Side-chain swaps in an antibody Fv against an archaeal protein

The target was an archaeal mannose-6-phosphate isomerase type II C-terminal domain-containing protein.

Target sequence: MSENIHKIWGERRRILLNDKVEIDLLYLKKNCFCSTHTHKFKENKFIVILGKIIIDTEFDSIMLTKNNSWIVSPPLKHRFYAIEDSVMIECASVRKGNIDENDICREKQGGRMIKGKEYTLEQLREKGMLGL

Starting Fv, numbered sequentially along each chain: VH: DVQLQESGPSLVKPSQTLSLTCSVTGDSVATNPYSWIRKFPGNRLEYMGYVLKYGVSDYNPSLKSRISITRDTSKNQYYLDLNSVTTEDTATYYCANSDGEYWGQGTLVTVSA VL: DIVLTQSPATLSVTPGNSVSLSCRASQSVGLGLHWYQQKSHESPRLLIKAASKRVSGIPSRFSGSGSGTDFTLSINSVETEDFGMYFCQQETPDSTTFGGGTKLEIK

All structures and outcomes here were computed predictions, and none was measured in an experiment.

Step 1 made the swaps heavy V56D and light G32W, and the variant ranked lower than the starting design. Heavy Asp56 kept the valine's contact with target Ile83 and added a salt bridge to target Lys52. Light Gly32 had only grazed target Met129, whereas the tryptophan lay against target Ile114, Tyr119, Leu124, Lys127 and Met129 and hydrogen-bonded to the Lys127 backbone. Elsewhere, heavy Leu52 left target Tyr81 and light Asp94 lost its salt bridge to target Arg112, so making room for the large ring may have shifted the binder.

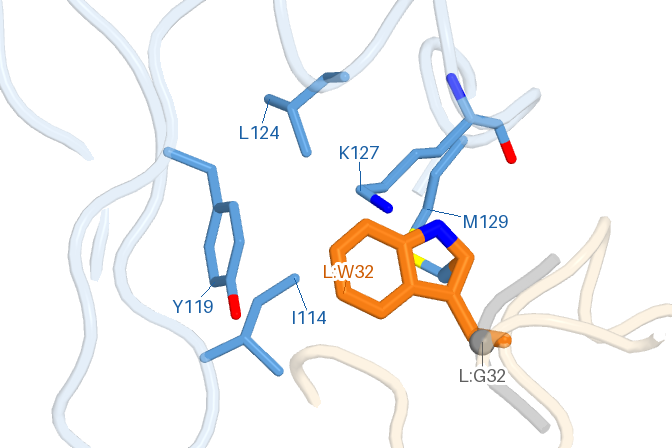
Light G32W, with the old side chain in gray, the new one in orange, and target Ile114, Tyr119, Leu124, Lys127 and Met129 in blue. Each close-up shows one of several predicted models, with close polar atoms joined by dashes; the text counts only contacts that most of the models share.

Step 2 combined heavy L52F with light E91D and D94I, which was predicted to diminish binding greatly. In the starting design, heavy Leu52 touched target Tyr81 and Met113, while light Glu91 and Asp94 formed salt bridges with target Lys115 and Arg112, respectively. The variant could not be placed reliably on the target, so its contacts were unknown. Isoleucine cannot form a salt bridge, and the shorter aspartate may have fallen short of the lysine.

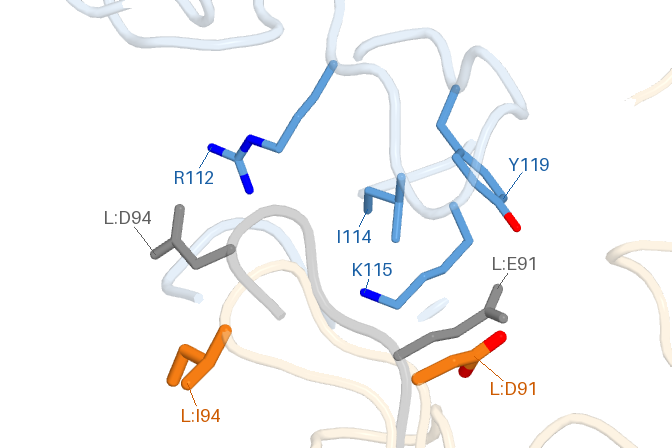
Light E91D and D94I, with target Arg112, Ile114, Lys115 and Tyr119.

In step 3, light L31Y, G32D and T96S together ranked far lower than the start. Light Leu31 had shared a backbone-to-backbone hydrogen bond with target Lys127; the tyrosine touched Lys127 and Gly128 without that bond. Light Asp32 gained a salt bridge to target Lys127, but light Ser96 kept little of the threonine's contact with target Lys115. Light Glu91 also parted from target Ile114, and light Asp94 from Arg112. The new charge pair apparently could not repay these losses.

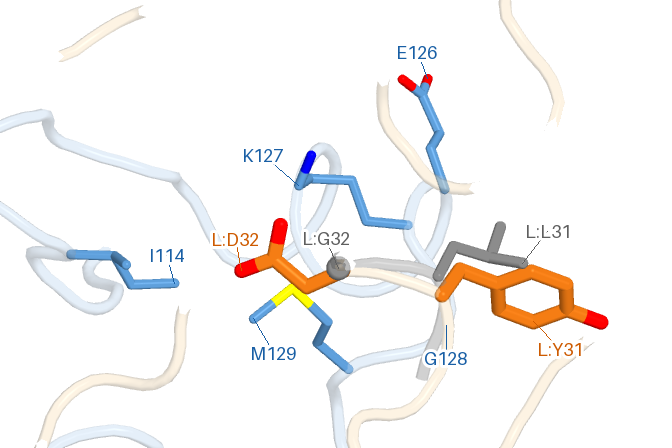
Light L31Y and G32D, with target Ile114 and Glu126 through Met129.

Step 4 introduced heavy Y50E and light T96E, a pair expected to hurt binding severely. Heavy Tyr50 had rested against target Lys115 and Gly116, and light Thr96 against the same lysine. No dependable arrangement of the complex emerged. Acids near a lysine can look attractive, but light Glu91 already paired with it, and more carboxylates may have crowded negative charge into a confined space.

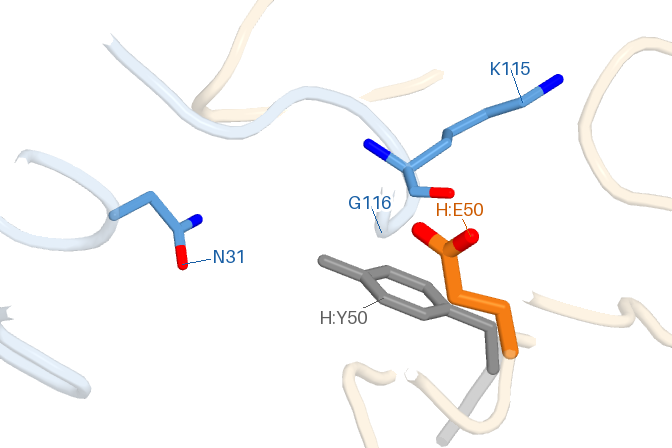
Heavy Y50E laid onto the earlier design's pose, with target Asn31, Lys115 and Gly116.

Step 5 tried heavy Y50R and S98R with light D94K and ranked far lower, leaving the starting design as the current lead. Heavy Ser98 had hydrogen-bonded to target Lys115, which heavy Tyr50 also flanked, and light Asp94 had paired with target Arg112. The modelled placement was too uncertain to read new contacts. Repulsion was a plausible cause, since each swap put a positive charge where the old residue had faced one.

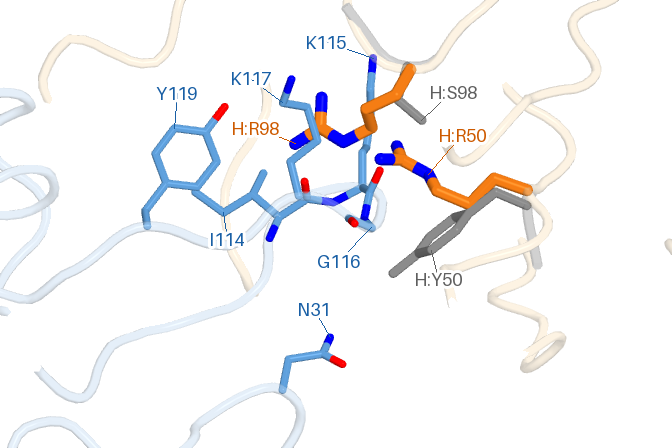
Heavy S98R and Y50R laid onto the earlier design's pose, with target Asn31, Ile114 through Lys117, and Tyr119.

Step 6 paired heavy P33A with light P93F and was predicted to boost binding. Light Pro93 had touched target Arg112 and Ile114; the phenylalanine kept both and reached Leu124, Met129 and Leu132. Heavy Ala33 retained the proline's contact with target Gly116 but not Lys117. Heavy Tyr50 lost touch with target Gly116, and the light Asp94 salt bridge disappeared, suggesting that it was dispensable. Covering the hydrophobic patch seemed the likeliest gain, although neither swap was tested alone. Both were carried forward in the current lead.

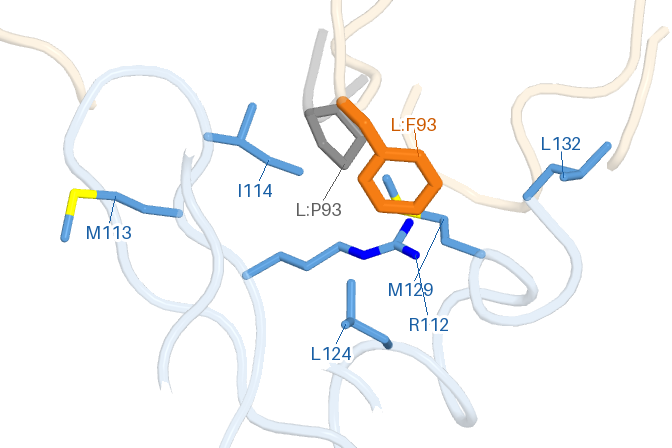
Light P93F, with target Arg112, Met113, Ile114, Leu124, Met129 and Leu132.

With heavy D58T and light L31D and G32I, step 7 ranked lower than the current lead. Heavy Asp58 had formed a salt bridge with target Lys30, whereas the threonine found no lasting partner. Light Asp31 traded the backbone hydrogen bond to target Lys127 for a salt bridge, and light Ile32 reached target Tyr119, Lys127 and Met129. Heavy Ala33 slipped off target Gly116. The lost polar links may have been worth more than the added contacts.

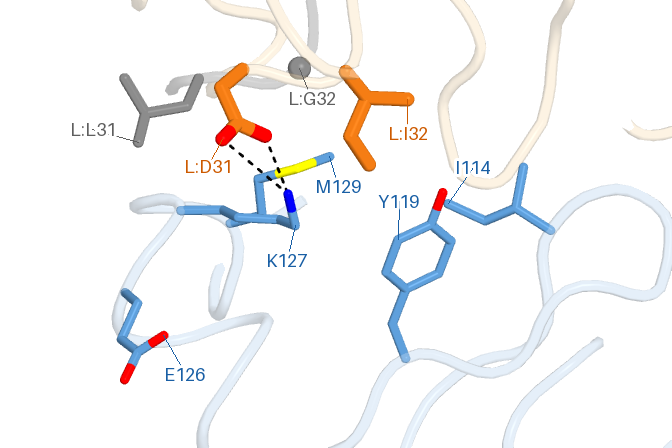
Light L31D and G32I, with target Ile114, Tyr119, Glu126, Lys127 and Met129.

Step 8, heavy D58Y with light T92N, was expected to hurt binding greatly. Heavy Tyr58 still touched target Lys30 and hydrogen-bonded to Asn31, Tyr81 and the Ile83 backbone, but the salt bridge was gone. Light position 92 made only glancing contact before and after. Light Glu91 and Thr96 stopped pressing against target Lys115, and heavy Ala33 left Gly116, which suggested that the new hydrogen bonds came with a poorer fit at the centre.

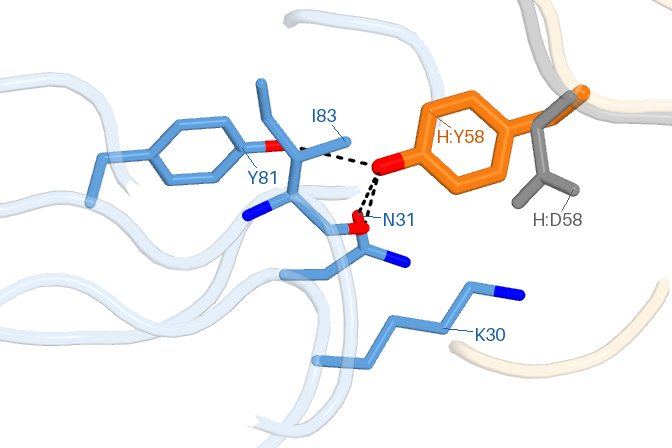
Heavy D58Y, with target Lys30, Asn31, Tyr81 and Ile83.

Step 9 made heavy Y50W, L52Y and Y54F, and predicted binding diminished. Heavy Trp50 spread from target Lys115 to Asn31, Met113 and Gly116, while heavy Tyr52 gave up target Tyr81 and hydrogen-bonded to Glu118. Heavy Phe54, lacking the hydroxyl, lost the hydrogen bonds to target Asp56 and Arg79, and it also left Tyr81. Light Gln89 gained a hydrogen bond to target Lys115, but light Glu91 sat less snugly against that lysine. The missing hydroxyl and the extra bulk were both possible causes.

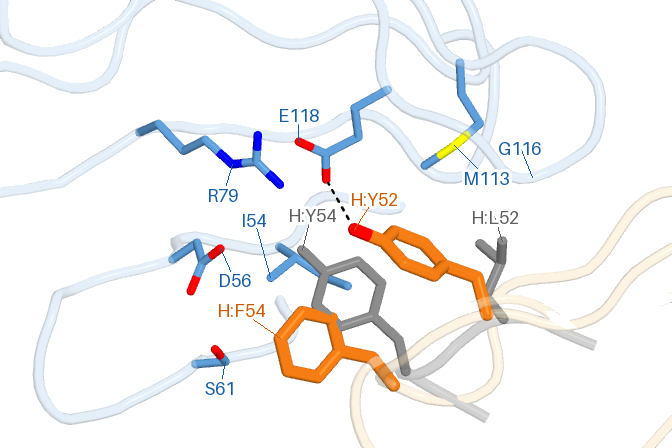
Heavy Y54F and L52Y, with target Ile54, Asp56, Ser61, Arg79, Met113 and Glu118.

Step 10 brought in heavy A30S and L52N with light G30A, and the result ranked higher. Where heavy Leu52 had leaned on target Tyr81 and Met113, the asparagine hydrogen-bonded to Tyr81 and touched Gly116. Light Ala30 settled against target Gly128 and Leu132, where glycine had only skimmed the surface. Heavy position 30 had no persistent contact in either form. Nearby, heavy Tyr50 regained target Gly116, heavy Tyr54 reached Met113 and light Thr92 met Met129. The small residues may have allowed closer seating, though their shares could not be separated. This variant became the current lead.

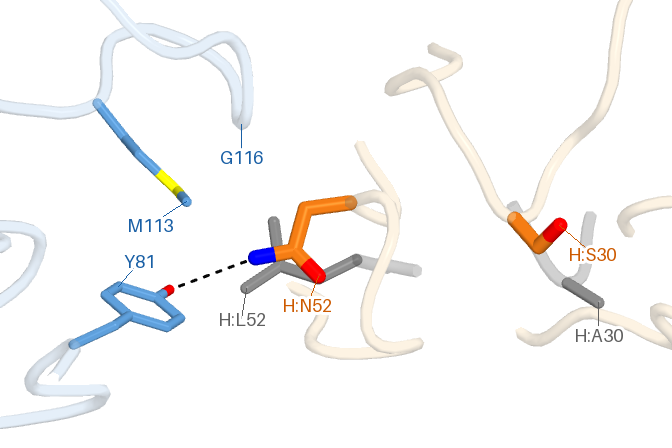
Heavy L52N and A30S, with target Tyr81, Met113 and Gly116.

In step 11, heavy A33L and light L31E were predicted to diminish binding sharply. Heavy Leu33 touched only target Gly116, as alanine had. Light Glu31 lost the leucine's backbone hydrogen bond and most of its contact with target Lys127. Heavy Asn52 also let go of target Tyr81 and Gly116, and heavy Tyr54 of Met113, perhaps because the larger residue at heavy 33 wedged the surfaces apart.

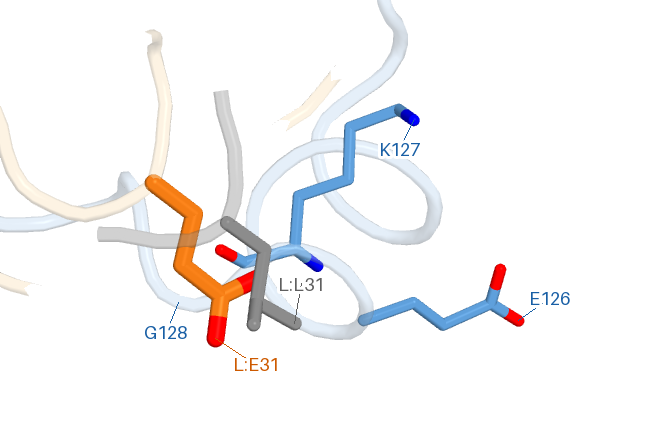
Light L31E, with target Glu126, Lys127 and Gly128.

Step 12 tested heavy D58K with light L31G and ranked far lower. The charge reversal removed the salt bridge from heavy 58 to target Lys30, which paired with light Asp94 instead. Light Gly31 made its backbone hydrogen bond to target Gly128 rather than Lys127, while light Ala30 left Gly128 and light Thr92 left Met129, as though the loop had slid. The bond from heavy Asn52 to target Tyr81 also broke.

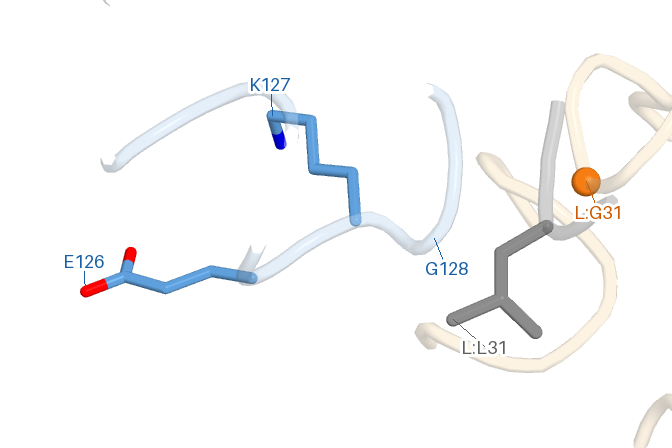
Light L31G, with target Glu126, Lys127 and Gly128.

Step 13, heavy Y34F and S98A, left predicted binding essentially unchanged. Heavy position 34 had no stable target contact with either ring. Heavy Ala98 kept its backbone hydrogen bond to target Lys115 but lost the serine's other contacts with it, suggesting that the hydroxyl added little. The current lead was kept without these swaps.

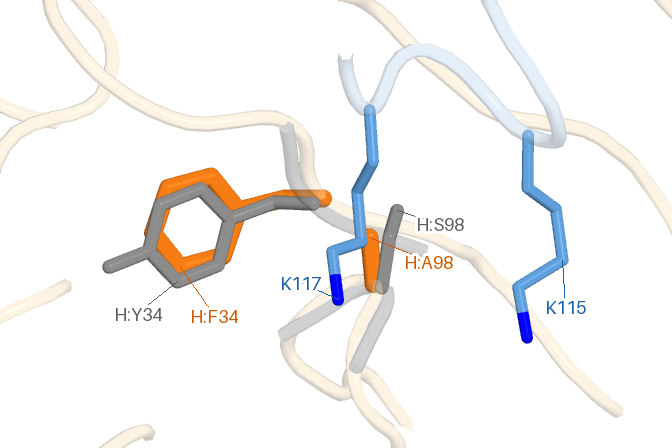
Heavy S98A and Y34F, with target Lys115 and Lys117.

Step 14 combined heavy Y50M and Y54F, which was expected to hurt binding badly. Heavy Met50 touched target Lys115 and Gly116 as the tyrosine had, and heavy Phe54 kept the ring's contacts but lost the hydrogen bonds to target Asp56 and Arg79. Heavy Asn52 left target Gly116, light Ala30 left Leu132, and light Glu91 loosened against Lys115. As in step 9, the hydroxyl at heavy 54 looked important, but heavy 50 had changed both times too.

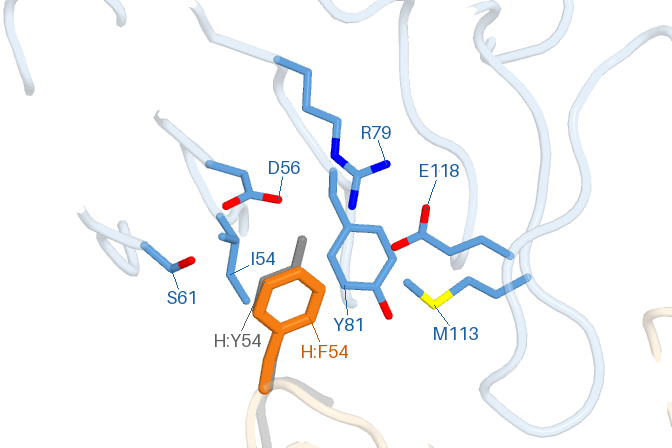
Heavy Y54F, with target Ile54, Asp56, Ser61, Arg79, Tyr81 and Met113.

The best design overall came from step 10, carrying heavy A30S, P33A and L52N and light G30A and P93F. It ranked far higher than the start, and its interface was predicted with confidence.

Final Fv: VH: DVQLQESGPSLVKPSQTLSLTCSVTGDSVSTNAYSWIRKFPGNRLEYMGYVNKYGVSDYNPSLKSRISITRDTSKNQYYLDLNSVTTEDTATYYCANSDGEYWGQGTLVTVSA VL: DIVLTQSPATLSVTPGNSVSLSCRASQSVALGLHWYQQKSHESPRLLIKAASKRVSGIPSRFSGSGSGTDFTLSINSVETEDFGMYFCQQETFDSTTFGGGTKLEIK

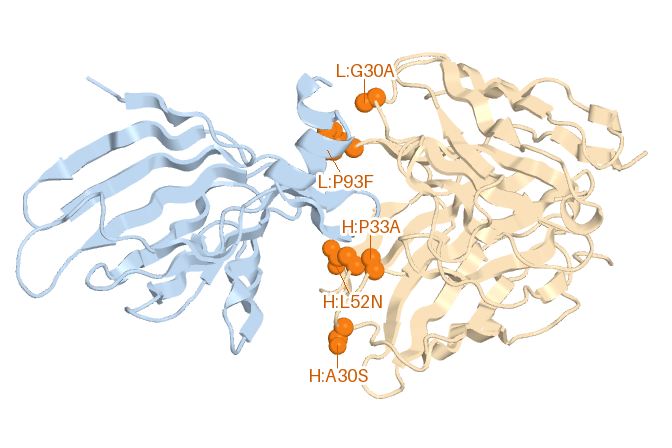
The whole final complex, with the target in pale blue, the binder in pale orange and the side chains that differ from the start as orange spheres.

Taken together, the predictions favored a binder that surrounded target Lys115 with heavy Tyr47 and Tyr50, light Thr96, a glutamate at light 91 and the backbone of a small residue at heavy 98. They favored phenylalanine at light 93 over target Ile114, Leu124 and Met129, with alanine at light 30 and leucine at light 31 along target Lys127 and Gly128. On the heavy chain they preferred a small residue at 33, asparagine at 52 for target Tyr81, tyrosine at 54 for target Asp56 and Arg79, and aspartate at 58 for target Lys30. Salt bridges from heavy Lys53 and Asp99 to target Glu118 and Lys117 persisted but went untested.

Since swaps always came in groups, the cautions were inferences too. The predictions disfavored adding charge of either sign around target Lys115, enlarging light Gly32, and replacing light Leu31 or heavy Tyr50, Tyr54 or Asp58, even when the replacement made new contacts.